Nanobody design against a Sphingomonas RelE/ParE family toxin

The site on this type II toxin-antitoxin system toxin poses a problem of mixed chemistry. Nonpolar isoleucine, leucine and phenylalanine side chains lie among polar threonine and asparagine and charged glutamate and arginine, spread over strands, helices and loops. A binder has to cover the nonpolar surface without leaving polar groups buried and unpaired. All structures and binding effects described here are computed, not measured.

Target sequence: MHTVIETNAYLRAAKLAGVDDDERSAIVDLIAENPEAGDIMPGCGGARKLRVAREGGGKSGGYRVVTYFAGEAFPVFLLTVFPKNVKTNLTKDEQNTFAGACKRLTDGLGGR

Starting nanobody (VHH): EVQLVESGGGLVQAGGSLRLSCVASGIDISDDLMAWYRQPPGNERDWVATINGDKLYYADSVKGRFTVSRDNAKNTLYLQMNSLEPEDTATYYCWDLDYGIWGQGTLVTVSS

Folding the sequences together gives this model.
Amino acid sequence: MHTVIETNAYLRAAKLAGVDDDERSAIVDLIAENPEAGDIMPGCGGARKLRVAREGGGKSGGYRVVTYFAGEAFPVFLLTVFPKNVKTNLTKDEQNTFAGACKRLTDGLGGR
Amino acid sequence: EVQLVESGGGLVQAGGSLRLSCVASGIDISDDLMAWYRQPPGNERDWVATINGDKLYYADSVKGRFTVSRDNAKNTLYLQMNSLEPEDTATYYCWDLDYGIWGQGTLVTVSS
Repeated sequence: MHTVIETNAYLRAAKLAGVDDDERSAIVDLIAENPEAGDIMPGCGGARKLRVAREGGGKSGGYRVVTYFAGEAFPVFLLTVFPKNVKTNLTKDEQNTFAGACKRLTDGLGGR
Repeated sequence: EVQLVESGGGLVQAGGSLRLSCVASGIDISDDLMAWYRQPPGNERDWVATINGDKLYYADSVKGRFTVSRDNAKNTLYLQMNSLEPEDTATYYCWDLDYGIWGQGTLVTVSS
């Protein structure tokens, strides 16, 4: 199992998206078992987007979780999450928060 | 000026203990995701430990021996290192993800 770290941006996004405690734990477990799950997002410095199914799929869809994994010597960071039924993507504020977190991670983990 | 300054490094015999400090100035670290990394001589930087709120995370190589903590009143991050081994020899760096800054490092040498 790989170490998964929930960033402050992720925790705020999870609260806004209505991700409950059991769902947060399930997302962490899923990513800990497969740190490279999901697809690389072009232009985001190596961040990945993963679609996660939600129990009770007859009501609302699942979630889209954004992660960053620099390699085996590093933890996996959860950067943001939003509900699958949100069709228009992130708000501008959410995009700016995500871009800032991603940039700080890539700059820091790029080594100095 | 915004900076992180590590201290508390030095020479210690295997089995010994050290406490590292990282004092922040120019920023308030109370709510930040903070981490310790280390760079062994001639090697790449490795993740050691992370604190975010009440959540504490450790690399497998240090679990049970190292404890990360934070004193908000002193704006200081700590790393308590017990049961030190020669493999723990490295320059230890403090990192703040939310501000994207590193300290300059403090050298820990563990002799056999």

Residues are numbered sequentially along each chain, not by an antibody scheme. In the starting model, the nanobody's CDR1 and CDR2 meet the target between Thr3 and Asn8, while CDR3 reaches target Thr7, Asn8, Phe77, Arg104 and Leu105. Framework residues Tyr37, Trp47 and Trp102 lie against the target's loops. Mutations are always in the nanobody, and each variant is built on and compared with the baseline, the best design up to that point.

Variant 1. Y57H replaces a CDR2 tyrosine that packs against target Thr3 and Ile5. The predicted effect is positive, and the mutation is carried forward. His57 touches the same residues, so a smaller ring appears sufficient on this partly polar patch. Elsewhere, nanobody Arg45 reaches target Gly111, and nanobody Leu97 picks up target Phe77 while losing its backbone hydrogen bond to target Arg104. A small shift in the pose may account for the gain.

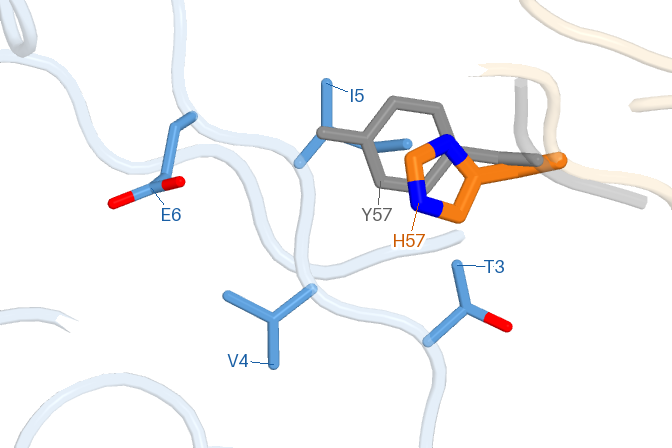
Y57H beside target Thr3, Val4, Ile5 and Glu6, with the old side chain in gray, the new one in orange and target residues in blue. Here and below, any dashes link polar atoms that lie close in one sampled model; the text follows the consensus of the predictions, so the two can differ.

Variant 2. L97F alters the CDR3 leucine that rests on target Thr7, Phe77 and Leu105. The variant underperforms in silico. Phe97 keeps Thr7 and Leu105 but misses Phe77, and nanobody Arg45 leaves target Gly111. Both side chains are hydrophobic, so the likely difference is shape: a flat ring may fit this surface less well than a branched aliphatic chain.

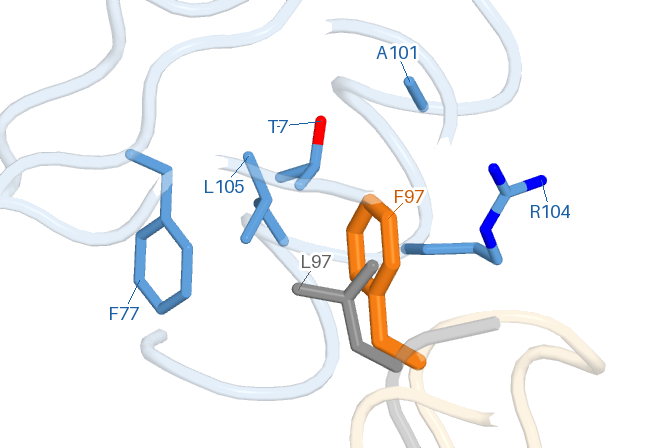
L97F with target Thr7, Phe77, Ala101, Arg104 and Leu105.

Variant 3. L97I and D98N change that leucine together with its neighbor, an aspartate that packs against and hydrogen-bonds to target Asn8. The predicted effect is strongly negative, and the complex cannot be modelled with confidence. Both substitutions look conservative, but isoleucine branches closer to the backbone, and asparagine removes the charge and turns an acceptor into a donor. Either could be responsible.

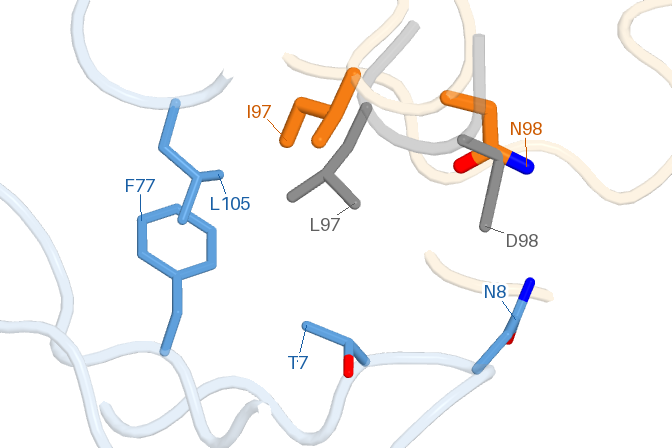
L97I and D98N with target Thr7, Asn8, Phe77 and Leu105.

Variant 4. L97W and D98A act on the same CDR3 pair, which spans target Thr7, Asn8, Phe77 and Leu105. This combination underperforms badly in silico, with no reliable placement on the target. Tryptophan may be too bulky for the leucine's space, and alanine has no side-chain group to hydrogen-bond with Asn8. The two effects cannot be separated.

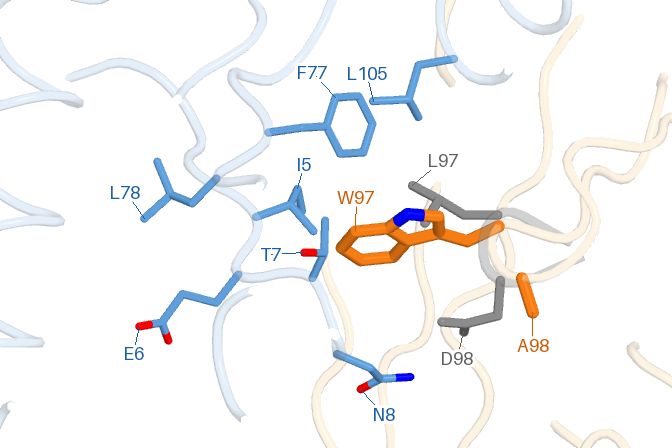
L97W and D98A, laid onto the baseline's pose, with target residues including Thr7, Asn8, Phe77 and Leu105.

Variant 5. L33F enlarges a CDR1 leucine lying on target Ile5 and Thr7. The predicted effect is negative and large. There is no trustworthy pose to inspect, but since the side chain stays nonpolar, the result suggests a close fit with little room for a rigid ring.

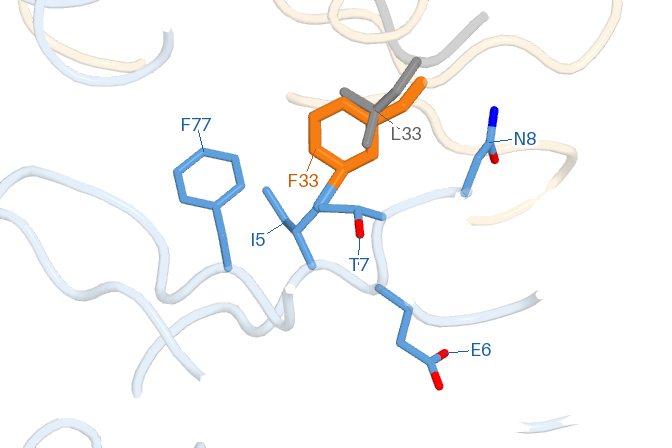
L33F with target Ile5, Glu6, Thr7, Asn8 and Phe77.

Variant 6. W95S and D98E exchange two CDR3 residues, the tryptophan on target Leu105 and the aspartate bonded to target Asn8. The pair outperforms the baseline in silico, and both mutations are carried forward. Ser95 has no consistent target contact, while Glu98 keeps the packing and hydrogen bond with Asn8. In the framework, Tyr37 now hydrogen-bonds to the backbone of target Leu105, and Trp47 forms a backbone-to-backbone hydrogen bond with target Ala73. Nanobody Arg45 loses target Gly111, and nanobody Leu97 loses target Thr7. Removing the indole may let the framework settle against the target, although this variant alone cannot assign the credit.

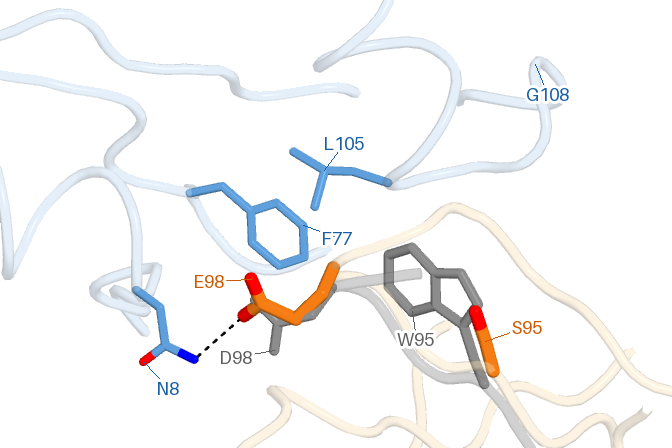
W95S and D98E with target Asn8, Phe77, Leu105 and Gly108.

Variant 7. D31N and L97Y involve a CDR1 aspartate whose backbone hydrogen-bonds to target Asn8 and the leucine that now sits on target Phe77 and Leu105. Their predicted effect is negative. Asn31 preserves the backbone bond. Tyr97 stays on Leu105 and gains a backbone hydrogen bond to target Arg104, but loses Phe77. The parallel with L97F makes the aromatic ring the likelier cause, though D31N may contribute.

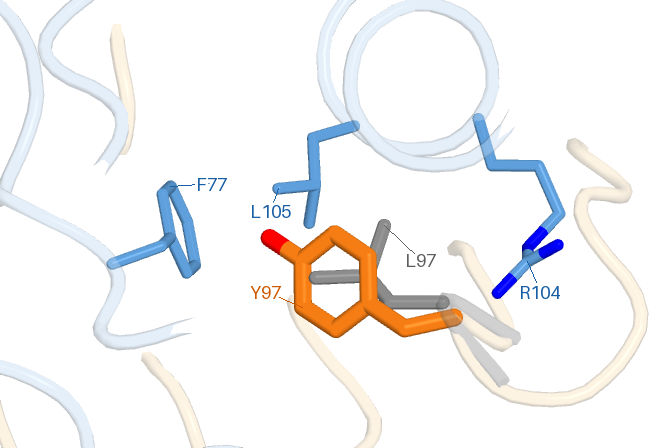
L97Y with target Phe77, Arg104 and Leu105.

Variant 8. Y99I and G100H modify CDR3 residues that only graze target Arg104. In silico, the variant underperforms. Ile99 has no lasting contact with the target, whereas His100 packs against Arg104. The added contact brings no net gain, perhaps because the loop relies on glycine's conformational freedom or on the tyrosine for its shape.

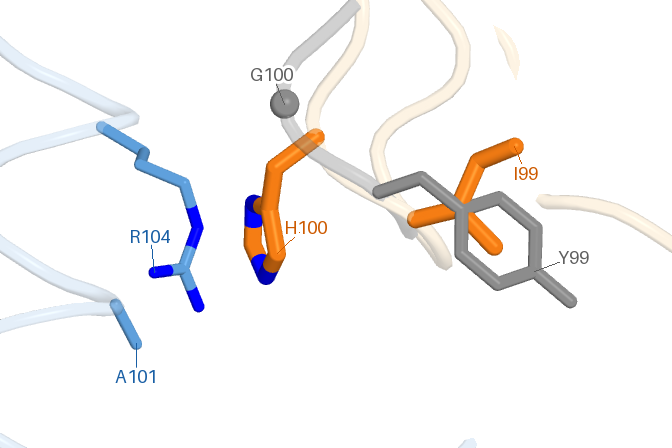
Y99I and G100H with target Ala101 and Arg104.

Variant 9. D32V and N52Q replace a CDR1 aspartate at the fringe of target Asn8 and a CDR2 asparagine hydrogen-bonded to it. The predicted effect is negative. Val32 remains peripheral, Gln52 bonds to both Asn8 and the backbone of target Glu6, and nanobody Lys55 gains a salt bridge with Glu6. The contacts look richer and so do not explain the result.

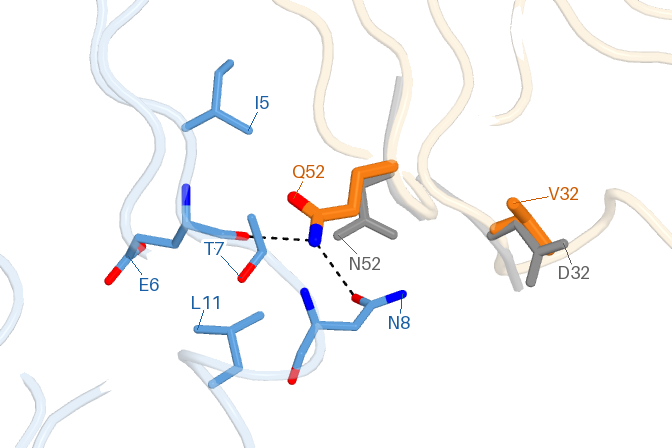
D32V and N52Q with target Ile5, Glu6, Thr7, Asn8 and Leu11.

Variant 10. L33T and H57L substitute the leucine on target Ile5 and Thr7 and the histidine on target Thr3 and Ile5. The variant underperforms by a wide margin in silico, and its position on the target becomes uncertain. Threonine is shorter and more polar than leucine, while leucine lacks histidine's ring. Changing both may undo the packing around Ile5, but neither can be blamed individually.

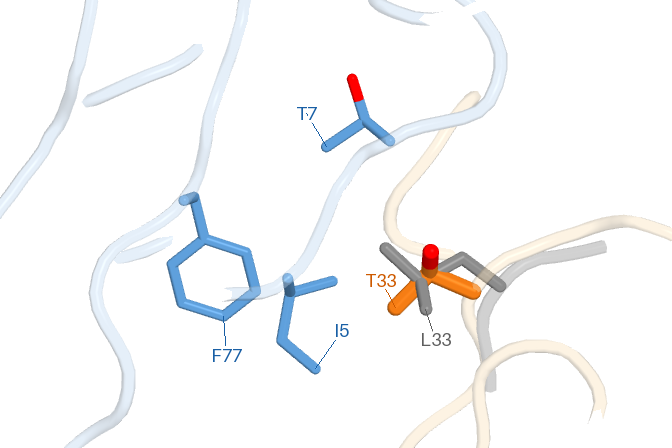
L33T with target Ile5, Thr7 and Phe77.

Variant 11. E98P puts proline in place of the glutamate that packs against and hydrogen-bonds to target Asn8. A strongly negative effect is predicted, with no dependable model of the complex. Proline removes both the carboxylate and the backbone NH and restricts the loop, so the loss could reflect missing hydrogen bonding, a distorted CDR3 or both.

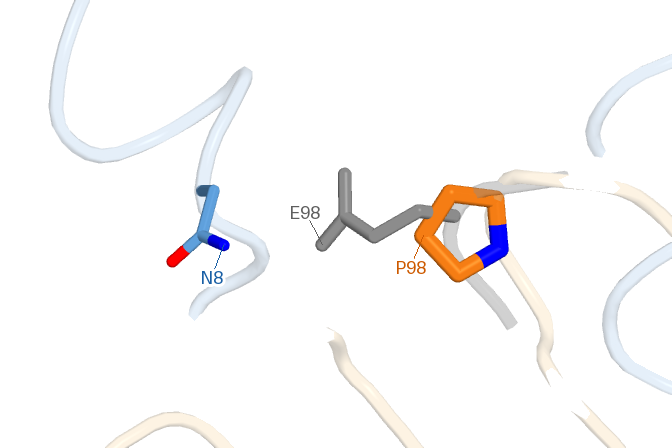
E98P beside target Asn8.

Variant 12. L33D swaps the leucine covering target Ile5 and Thr7 for aspartate. It underperforms severely in silico and yields no credible pose. A carboxylate against isoleucine would probably give up water without finding a partner. Taken with L33F, this suggests that the position needs both nonpolar character and a leucine-like shape.

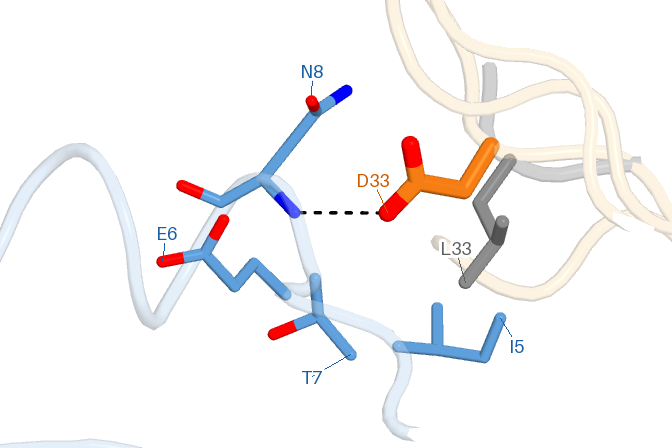
L33D with target Ile5, Glu6, Thr7 and Asn8.

Variant 13. D32E adds a methylene to the aspartate that brushes target Asn8. Here the predicted effect is negative. Glu32 is just as marginal to the interface, so the contacts offer no explanation. Since the variant containing Val32 also falls short, aspartate may help to shape CDR1.

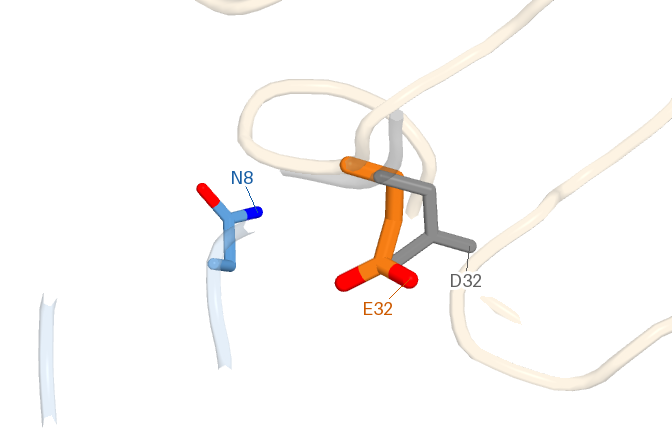
D32E beside target Asn8.

Variant 14. D31G removes the side chain from the residue whose backbone hydrogen-bonds to target Asn8. The predicted effect is about neutral, and the baseline keeps Asp31. Gly31 makes the same bond, and nanobody Asn52 adds one to the backbone of target Glu6. The tolerance is consistent with a position that works through its main chain.

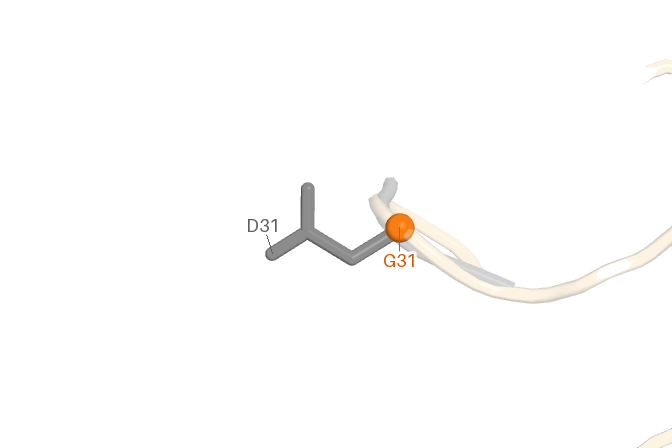
D31G, with no target residue close enough to be drawn.

Variant 15. G100D places an acidic side chain at the glycine that skims target Arg104. The variant greatly underperforms the baseline in silico. Asp100 packs against Arg104 without forming a salt bridge, and nanobody Trp47 loses its backbone hydrogen bond to target Ala73. As may be the case with His100, a side chain here could strain CDR3 or nudge the nanobody out of position.

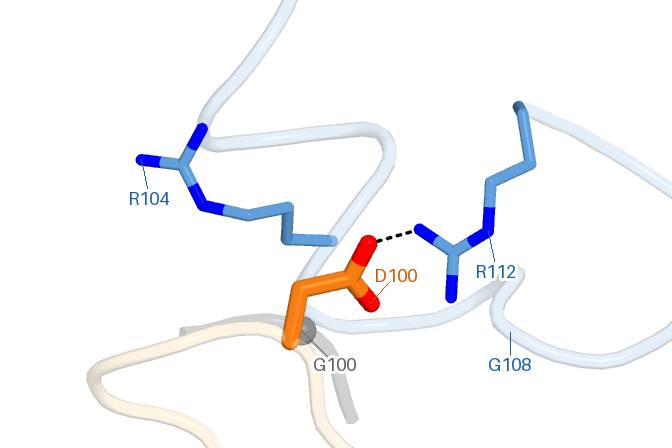
G100D with target Arg104, Gly108 and Arg112.

Variant 16. Y58T and E98Y change a CDR2 tyrosine in slight contact with target Thr3 and the glutamate bonded to target Asn8. The predicted effect is sharply negative, and no pose is well supported. Every variant so far without a carboxylate at nanobody position 98 has fared this way, which points toward E98Y, although Y58T is not tested separately.

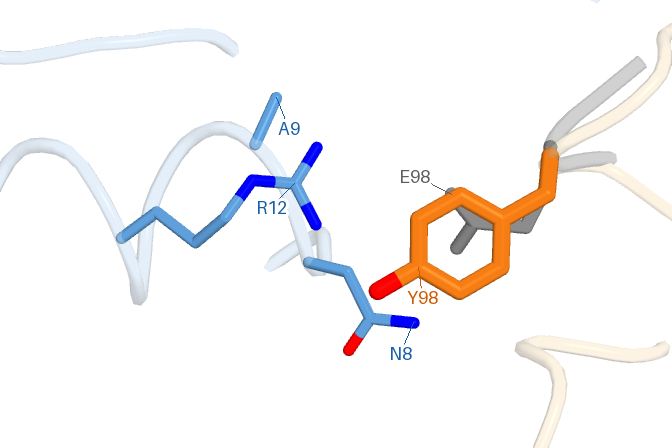
E98Y, laid onto the baseline's pose, with target Asn8, Ala9 and Arg12.

Variant 17. E98D shortens the glutamate that packs against and hydrogen-bonds to target Asn8, restoring the starting residue. It outperforms the baseline in silico and is kept. Asp98 makes the same contacts, and its shorter chain may hold the carboxylate in place at less cost in flexibility. This design differs from variant 1 only by W95S, so the improvement in variant 6 can now be attributed to that mutation.

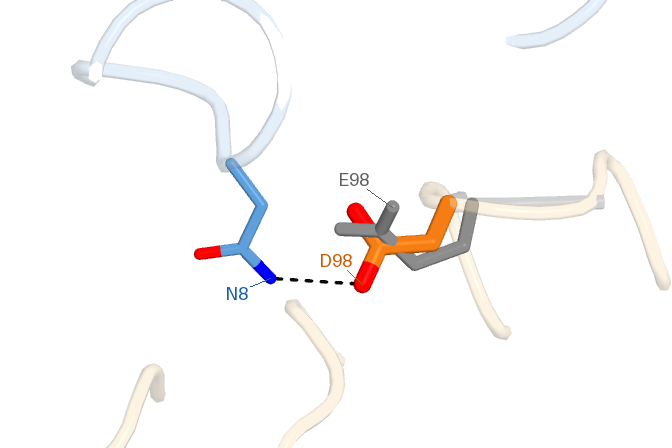
E98D beside target Asn8.

Variant 17 is the best design overall. It carries Y57H and W95S, far outperforms the starting nanobody in silico and has a confidently predicted interface.

Final nanobody: EVQLVESGGGLVQAGGSLRLSCVASGIDISDDLMAWYRQPPGNERDWVATINGDKLHYADSVKGRFTVSRDNAKNTLYLQMNSLEPEDTATYYCSDLDYGIWGQGTLVTVSS

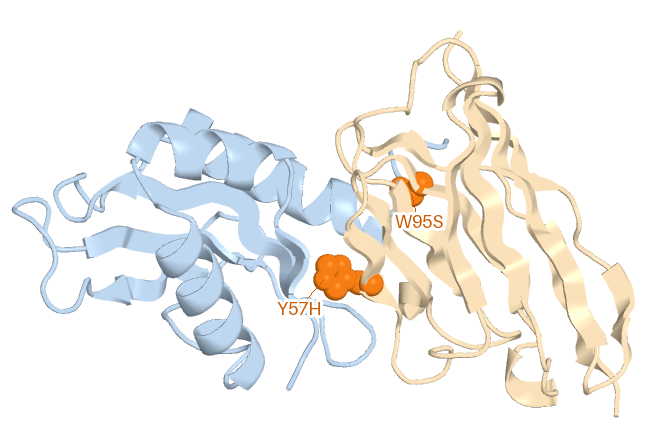
The final complex, with the target in pale blue, the nanobody in pale orange and the side chains that differ from the start as orange spheres.

Against this target, the predictions favor moderately sized nonpolar side chains surrounded by well-placed hydrogen bonds. Leucine is preferred at nanobody position 33, over target Ile5 and Thr7, and at 97, over target Phe77 and Leu105. Histidine suits 57 better than tyrosine for covering target Thr3 and Ile5. Target Asn8 is the polar focus, bonded by the nanobody's backbone at 31, where the side chain seems dispensable, by Asn52 and by a carboxylate at 98, preferably aspartate.

The models also favor a small serine at nanobody position 95, which appears to let the framework engage. In the final model, nanobody Tyr37, Trp47 and Trp102 hydrogen-bond to the target backbone at Leu105, Ala73 and Arg104, respectively, and Tyr37 and Trp47 also pack against target Phe74.

The predictions argue against aromatic rings at nanobody positions 33 and 97, a negative charge at 33, tryptophan at 95 and loss of the acid at 98. They also favor leaving nanobody Asp32 and Gly100 in place, even though both make little contact with the target.